# Nanobody mutations against a DUF4296 domain protein

The nanobody covers a largely helical surface of a DUF4296 domain-containing protein from Flavobacteriaceae, where acidic side chains lie among hydrophobic patches and adjoining loops. All structures and outcomes here come from computational prediction, not experiment.

Target: MKLSALSLLIIFSVQFKIFGQIDIKSESEILAGIEWLSTNPVEQADKEFVSKSADYITYQFVKYPNFPVNFSALKEFMDTDRKYKYYDEINIVFTSNQLANKIRTENKYDLKDSSIKSMNKVLEYYKLLIEKEPDQRNNVLDKYSKMDKKELEKQIKKMLKK

Starting nanobody: QVKLEESGGGSVQAGGSLRLSCAASGHTSGIYSLGWFRQVPGKEREGVARINVLSGTTWYADSVRDRFTISQDNAKNTVYLQMNSLKLEDTAIYYCTLSGPLSSSENWRPLVWGQGTQVTVSS

Folding the sequences together gives this model.
């Protein structure tokens, strides 16, 4: 119990500034939390913080019930290896960035543009992840990482038509 | 609004079986865990079983492992808790819960709660 209070104090400046309480205070706090999650791959010493961040983002989807997430652009990754160590983290980075794109564009939300941007965030996250854990390479993410901008856009358009 | 609707509770003799259902409705990310907590009157709620609806990964409390099985029907956004070999100590209110996809036994934090369904095991 006393150790828990001390742990809360240590995390205070990061969690309260990025995520705050479970209830959402502002769209800027949501966007900051998504950016933090997208740029900070799972660290072995801080799995609790990553779990809390994922809960915070999941709560946003509970609160924004009219925004359907579309996984089509990520489907090849999702279908190839459900046992990949970071399967859930990759999916969270993808879907949270679709939410961020919806917040930034509101009524001008475009699924194709959002899917391209969200996949780029996944690939950036993946690059940081394998720098820290080189044994966690994933064949599908490697394939997508090797695509140039035009190739990636073409692949995502193809996946969205399925 | 996300809603969780439980069904399947009731009374059964010790050694019997019950199957609980929980249907999730409303708009969701598709990335979450569904699971069950239970509460004996006067005691704190405790986690029973959990399934990550995307990865299919499951978790069980030690007290129910090998007797309870959690499963899902992705097409219906529904999870089931098959409870076999029921004991008197399984008597409780069972709550369906929705939580984040990275929940663990140490940091399982339900974000949405169902209204609960009573399970009563008698001798």
């Amino acid at each position: 119990m006393k150790l828990s209070a001390l742990s809360l104090l240590i995390i205070f400046s990061v969690q309260f500034k990025i995520f705050g309480q479970i209830d959402i205070k502002s769209e800027s706090e949501i966007l900051a939390g998504i950016e933090w999650l997208s740029t900070n791959p799972v660290e072995q010493a801080d799995k609790e913080f990553v779990s809390k961040s994922a809960d915070y983002i999941t709560y946003q989807f509970v609160k924004y019930p009219n925004f359907p997430v579309n996984f089509s652009a990520l489907k090849e990754f999702m279908d190839t290896d459900r046992k990949y160590k970071y399967y859930d983290e990759i999916n969270i980075v993808f879907t949270s960035n679709q939410l961020a794109n919806k917040i930034r564009t509101e009524n001008k939300y475009d699924l194709k543009d959002s899917s391209i941007k969200s996949m780029n965030k996944v690939l950036e996250y993946y690059k940081l992840l394998i720098e820290k854990e080189p044994d966690q390479r994933n064949n599908v993410l490697d394939k997508y990482s090797k695509m140039d901008k035009k190739e990636l856009e073409k692949q995502i358009k193809k996946m969205l038509k399925k | 609004q996300v809603k969780l609707e439980e069904s399947g509770g009731g009374s059964v003799q010790a050694g019997g079986s019950l199957r609980l259902s929980c249907a999730a409705s409303g708009h969701t990310s598709g990335i979450y865990s569904l699971g069950w907590f239970r509460q004996v009157p006067g005691k704190e709620r405790e986690g029973v079983a959990r399934i990550n609806v995307l990865s299919g990964t499951t978790w069980y409390a030690d007290s129910v492992r090998d007797r309870f099985t959690i499963s899902q029907d992705n097409a219906k956004n529904t999870v089931y808790l098959q409870m076999n070999s029921l004991k008197l100590e399984d008597t409780a209110i069972y709550y369906c819960t929705l939580s984040g996809p990275l929940s663990s036994s140490e940091n399982w934090r339900p974000l949405v709660w169902g209204q609960g369904t009573q399970v009563t095991v008698s001798s």

Numbering is sequential along each chain rather than following an antibody scheme. Each round mutates the reference, the best design so far, and is compared with it.

## Round 1: Leu102 to Trp and Ser103 to His

This CDR3 pair scores far below the starting design. Leu102 originally nestles among target Ser51, Ala54, Asp88, Glu89 and Ile92, while Ser103 only grazes the surface. The variant cannot be placed reliably. Crowding is plausible, but neither mutation is isolated.

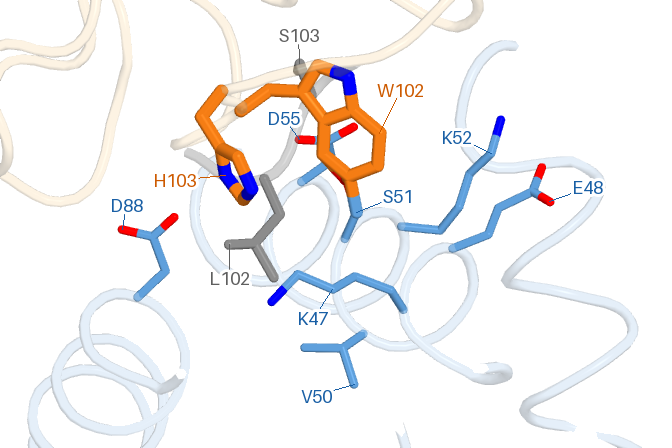
Leu102 to Trp and Ser103 to His near target Ser51, Asp55 and Asp88, with old side chains gray, new ones orange and target residues blue. Dashes in these pictures mark polar contacts in a single prediction; only those that persist from model to model count as bonds in the text.

## Round 2: Leu111 to Asp

Predicted affinity is far lower. Leu111, in CDR3, rests against target Thr58 and Tyr59, and with Asp the binding position becomes uncertain. A short, charged side chain probably suits this partly hydrophobic patch poorly.

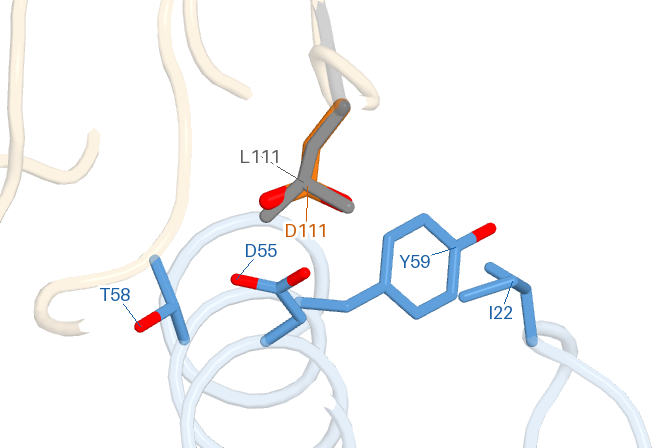
Leu111 to Asp, laid onto the earlier pose, near target Asp55, Thr58 and Tyr59.

## Round 3: Thr57 to Arg and Gly100 to Asn

The pair scores above the reference and replaces it. In CDR2, Thr57 has no lasting contact, whereas Arg forms a salt bridge with target Asp88 and a hydrogen bond to the Tyr84 backbone. In CDR3, Gly100 bonds to target Asp55 through its backbone. Asn also bonds to Asp55, adds a bond to the Ser51 backbone and touches Ala54 and Thr58. These gains seem to outweigh contacts lost by binder Ile31 and Leu102, though credit cannot be divided.

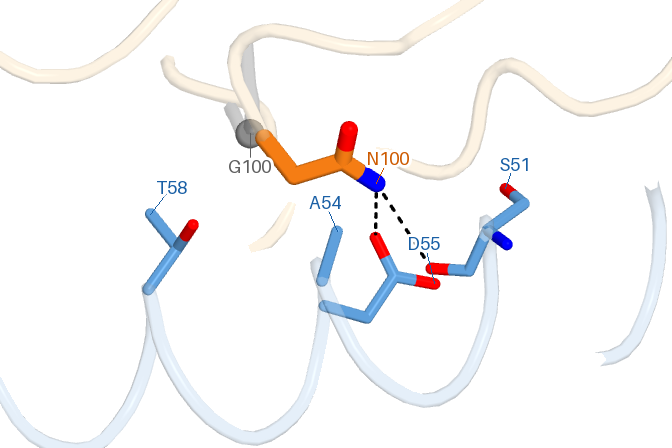
Gly100 to Asn with target Ser51, Ala54, Asp55 and Thr58.

## Round 4: Leu102 to Tyr and Leu111 to Tyr

These CDR3 mutations score far below the new reference. Tyr102 keeps target Asp88 but trades Ala54 and Glu89 for Val50, Ser53 and Ile92. Tyr111 hydrogen-bonds to target Thr58 and moves toward Ile57 and Phe61. The binder shifts and loses contact with target Val62, suggesting that the rings fit only by displacing it.

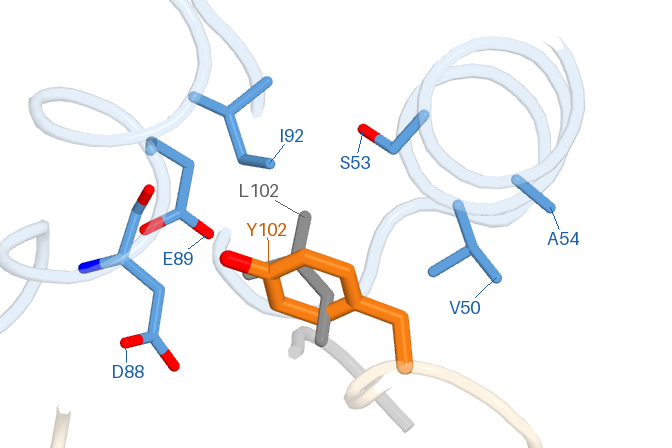
Leu102 to Tyr with target Val50, Ser53, Asp88 and Ile92.

## Round 5: Leu54 to Ser and Pro110 to Asp

Predicted affinity is lower. Leu54, in CDR2, lies against target Phe71, Met78 and Asn91, while Ser makes only a backbone hydrogen bond to Arg82, and the pose moves. Lost hydrophobic contact may be responsible. CDR3 position 110 has no stable contact either way, but removing proline could loosen the loop.

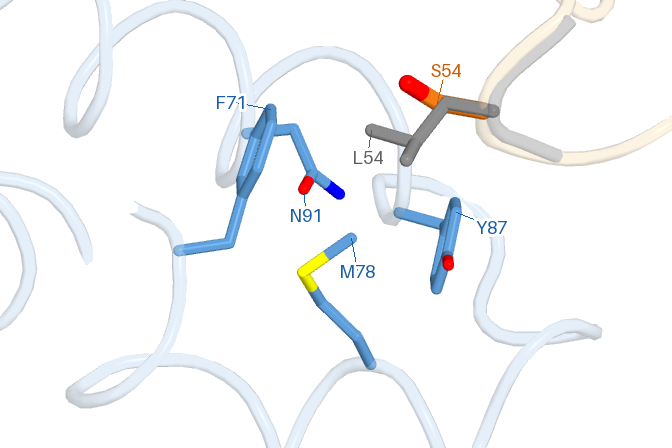
Leu54 to Ser with target Phe71, Met78, Tyr87 and Asn91.

## Round 6: Leu102 to Phe

On its own, this mutation scores below the reference. Phe keeps target Asp88 and Glu89, leaves Ala54 and reaches Gln44, Phe49, Ser53 and Ile92. The binder shifts from target Val62 toward Phe61, and its Asn100 loses the bond to Ser51. The ring appears too bulky for the original fit.

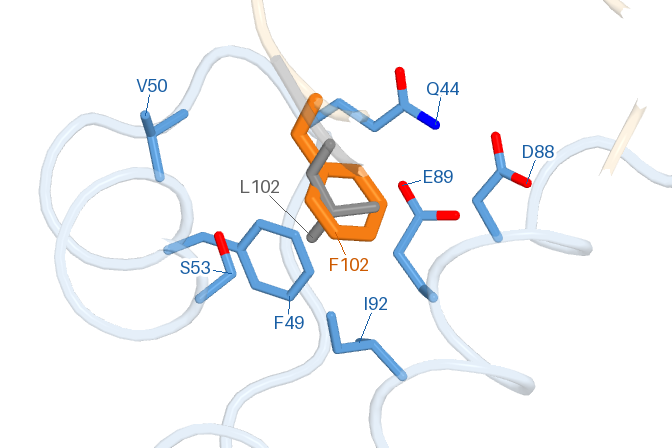
Leu102 to Phe with target Gln44, Phe49, Asp88, Glu89 and Ile92.

## Round 7: Ser55 to Asp

The variant scores far below the reference. Ser55, in CDR2, touches target Tyr87 and hydrogen-bonds to Asp88. The new Asp contacts target Arg82 instead, and binder Asn52 also loses its bond to Asp88. Repulsion between the carboxylates probably disrupts this network.

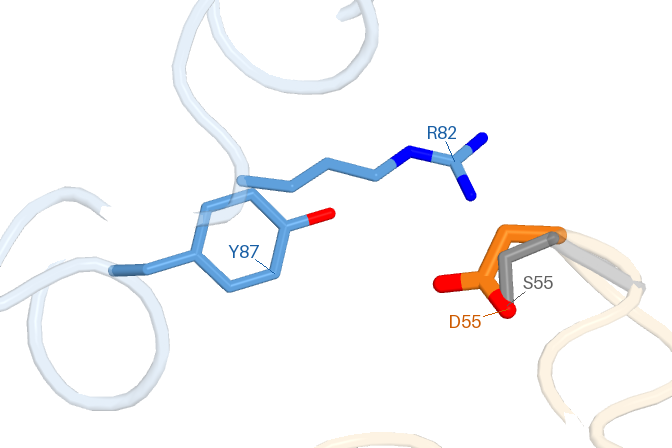
Ser55 to Asp near target Arg82 and Tyr87, with the old binder laid onto the new pose.

## Round 8: Asn100 to Leu

Leu lowers predicted affinity. It touches target Ser53, Ala54 and Ile57 but cannot reproduce the amide's hydrogen bonds to Ser51 and Asp55, and the pose changes. Polar bonding seems more useful here than added hydrophobicity.

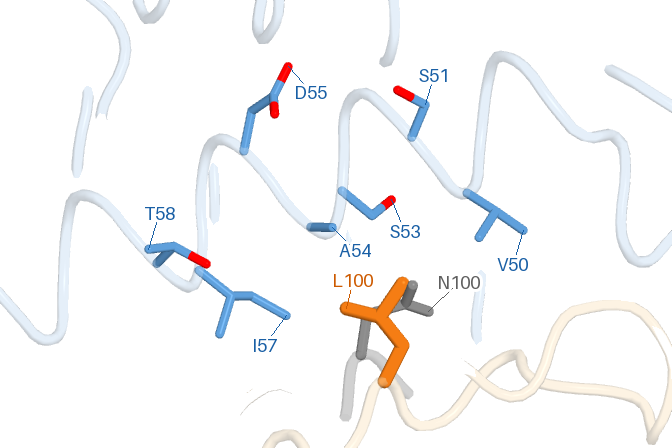
Asn100 to Leu with target Ser51, Ala54, Asp55 and Ile57.

## Round 9: Pro101 to Tyr and Leu111 to Phe

This CDR3 combination scores below the reference. Tyr101 keeps proline's contact with target Ile92 and adds Ala54 and a backbone bond to Thr58. Phe111 keeps target Thr58 and Tyr59 but exchanges Asp55 for Val62. Binder Leu102 loses Asp88 and Glu89, so the larger residues may unsettle the loop.

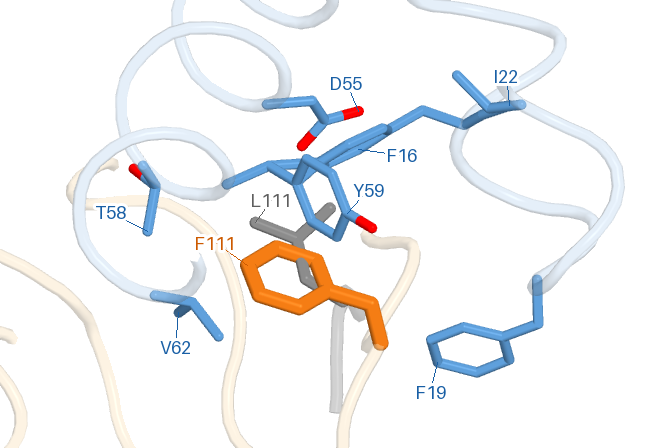
Leu111 to Phe with target Asp55, Thr58, Tyr59 and Val62.

## Round 10: Asn52 to Arg

Predicted affinity is higher, and this variant becomes the reference. In CDR2, the hydrogen bond from Asn52 to target Asp88 gives way to a salt bridge, with Arg also lying against that residue. Charge complementarity is the likely benefit.

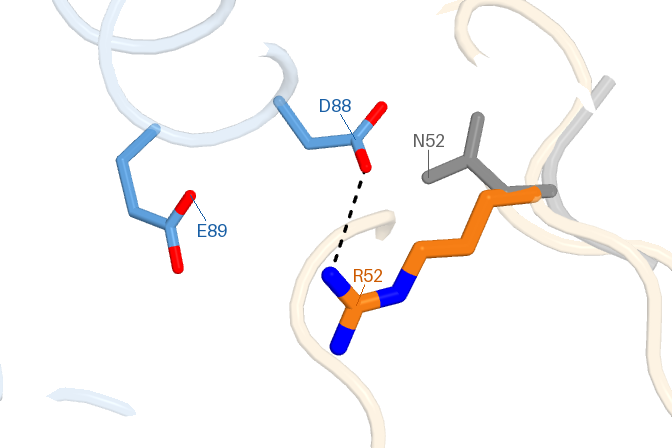
Asn52 to Arg with target Asp88 and Glu89.

## Round 11: Leu54 to Pro and Asn107 to Ser

Together these score far below the reference. Pro54 gives up target Phe71, Asn91 and the backbone bond to Arg82, and may distort CDR2. In CDR3, Ser107 hydrogen-bonds to target Ser51, which Asn merely touches. The CDR2 losses are the likelier cause, though they are not isolated.

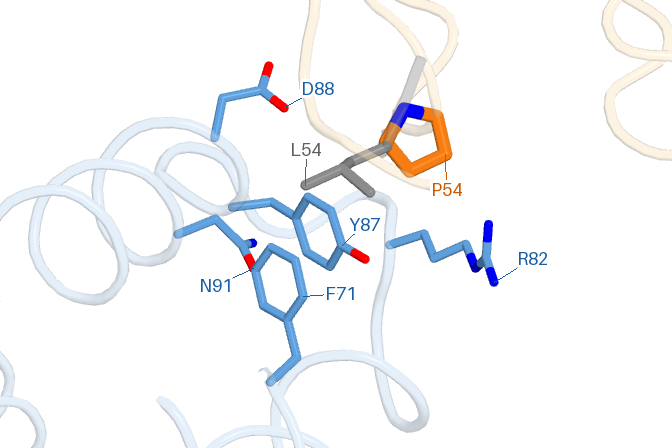
Leu54 to Pro with target Phe71, Arg82, Tyr87 and Asn91.

## Round 12: Ser55 to Ile and Leu98 to Ile

Predicted affinity falls far lower. Ile55 still touches target Tyr87 but has no hydroxyl for Asp88, and binder Leu54 loses Arg82 and Asn91. In CDR3, position 98 switches from target Val62 to Phe61. Either mutation could contribute.

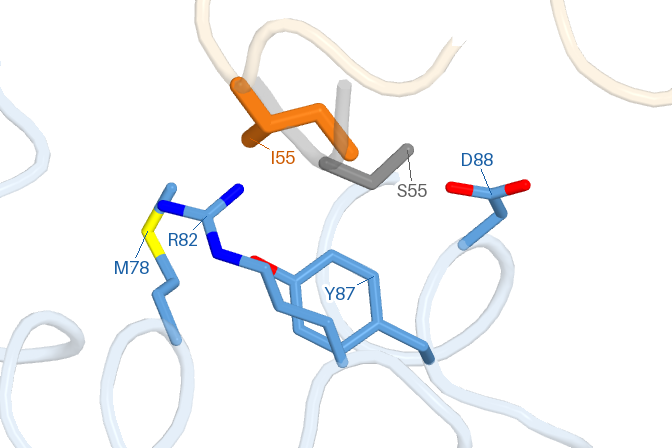
Ser55 to Ile with target Arg82, Tyr87 and Asp88.

## Round 13: Ser29 to Val and Pro101 to Leu

The pair scores level with the reference, which stays. In CDR1, Val29 keeps target Val69 and adds Phe71, while Leu101 trades Ile92 for Asp88. The mutations may each be neutral or may offset one another.

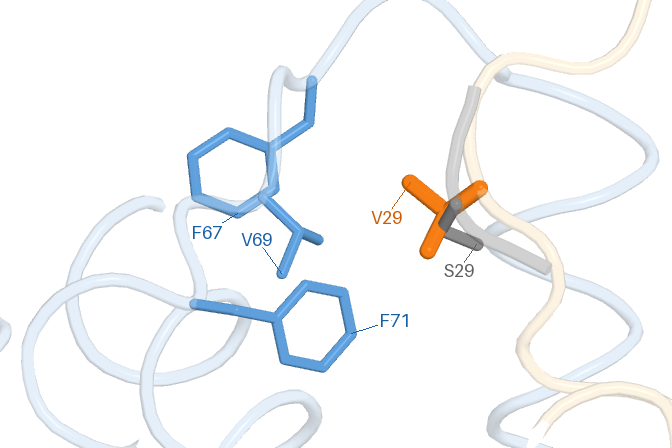
Ser29 to Val with target Phe67, Val69 and Phe71.

## Round 14: Arg52 to Val and Leu111 to Glu

This variant scores far below the reference. Val52 hardly reaches target Asp88, forfeiting the salt bridge. Glu111 hydrogen-bonds to target Thr58 but loses leucine's contact with Asp55, and the binder moves. Both a lost positive charge and an added negative one could count against it at this acidic site.

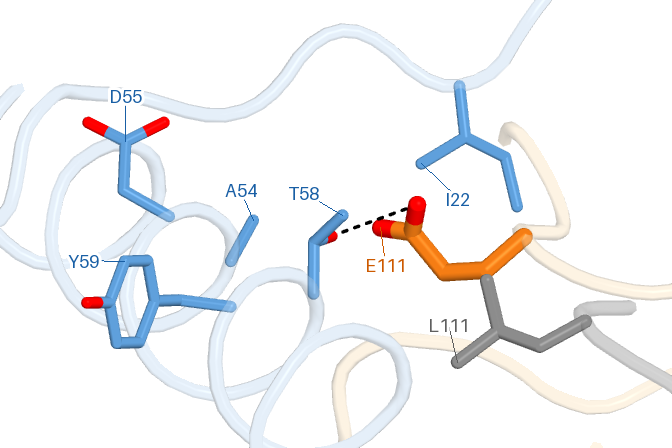
Leu111 to Glu with target Asp55, Thr58 and Tyr59.

## Round 15: Arg52 to Lys and Asn100 to Phe

Predicted affinity is far lower. Lys52 preserves the salt bridge to target Asp88. Phe100 meets target Ala54 and Ile57 but loses the bond to Asp55, and the pose shifts. The resemblance to Leu100 points toward Phe, although Lys is not tested alone.

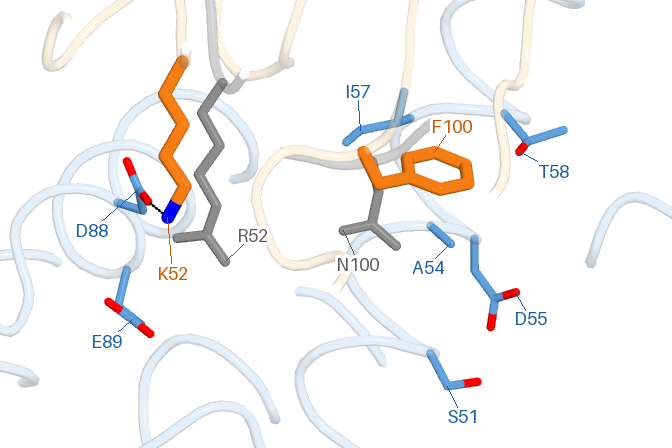
Asn100 to Phe and Arg52 to Lys with target Ala54, Asp55, Ile57 and Asp88.

## Round 16: Gly56 to Leu

Predicted affinity is essentially unchanged, and the reference stays. In CDR2, Leu rests on target Arg82, which Gly only brushes. Binder Lys76 also comes near Arg82, so repulsion may cancel any gain.

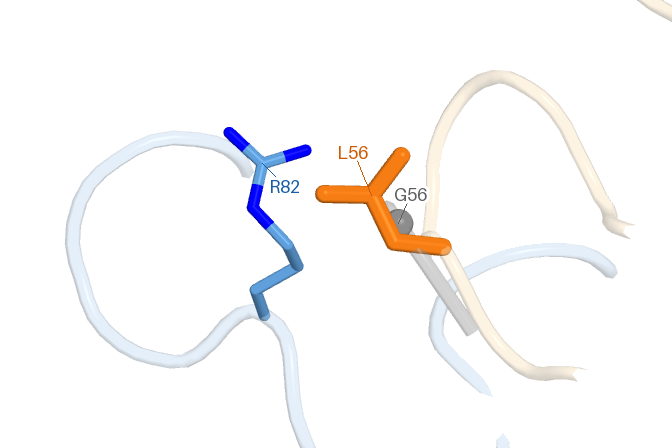
Gly56 to Leu with target Arg82.

## Round 17: Arg52 to Tyr

Tyr scores far below the reference. It still contacts target Asp88 but forms no salt bridge. Since neutral Asn is workable here, charge is probably only part of the explanation: the bulky ring also fails to replace Asn's hydrogen bond.

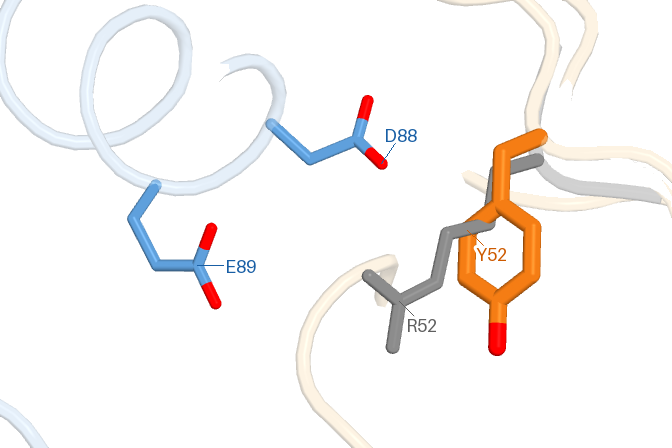
Arg52 to Tyr with target Asp88 and Glu89.

## Round 18: Ser55 to Trp and Asn107 to Lys

The combination has far lower predicted affinity. Trp55 spreads over target Tyr87, Asn91 and Ile92 without serine's bond to Asp88, while Lys107 loses steady contact with the target. The binder shifts, possibly to accommodate the ring, though the effects are not separated.

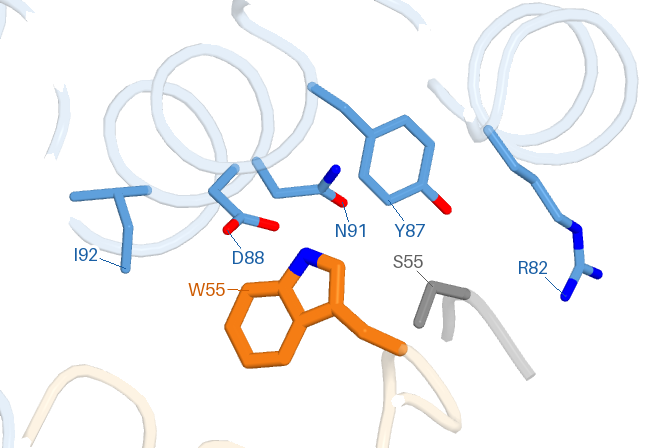
Ser55 to Trp with target Tyr87, Asp88, Asn91 and Ile92.

## The final design

The best design comes from round 10 and carries Asn52 to Arg, Thr57 to Arg and Gly100 to Asn. It scores far above the start, with a confidently predicted interface.

Final nanobody: QVKLEESGGGSVQAGGSLRLSCAASGHTSGIYSLGWFRQVPGKEREGVARIRVLSGRTWYADSVRDRFTISQDNAKNTVYLQMNSLKLEDTAIYYCTLSNPLSSSENWRPLVWGQGTQVTVSS

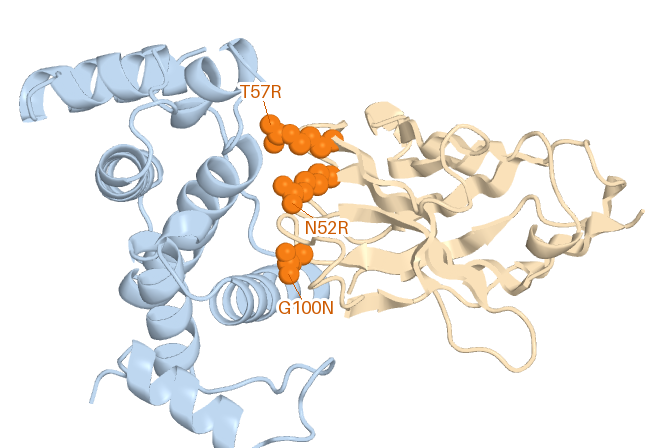
The final complex, with the target pale blue, the binder pale orange and side chains that differ from the start as orange spheres.

## What the target wants

The predictions favor positive charge and hydrogen-bond donors around target Asp88, supplied by binder Arg52, Arg57 and the small Ser55. At target Asp55 they favor the polar Asn100 over Leu or Phe. Binder Arg109 forms salt bridges with target Glu48 and Asp55, and Ile31 covers Val69, Phe71 and Ile92, but neither is varied.

Leucine is favored at binder positions 54, 102 and 111, against target Phe71, Ile92 and Thr58 respectively, although the evidence at 54 comes only from paired mutations. The predictions argue against acids at binder positions 55 and 111, and against aromatic rings at 52, 100 and 102. Rings at 55 and 111 also fare poorly, in combinations. Added contacts generally do not pay when they displace the binder or break its bonds to the two target aspartates.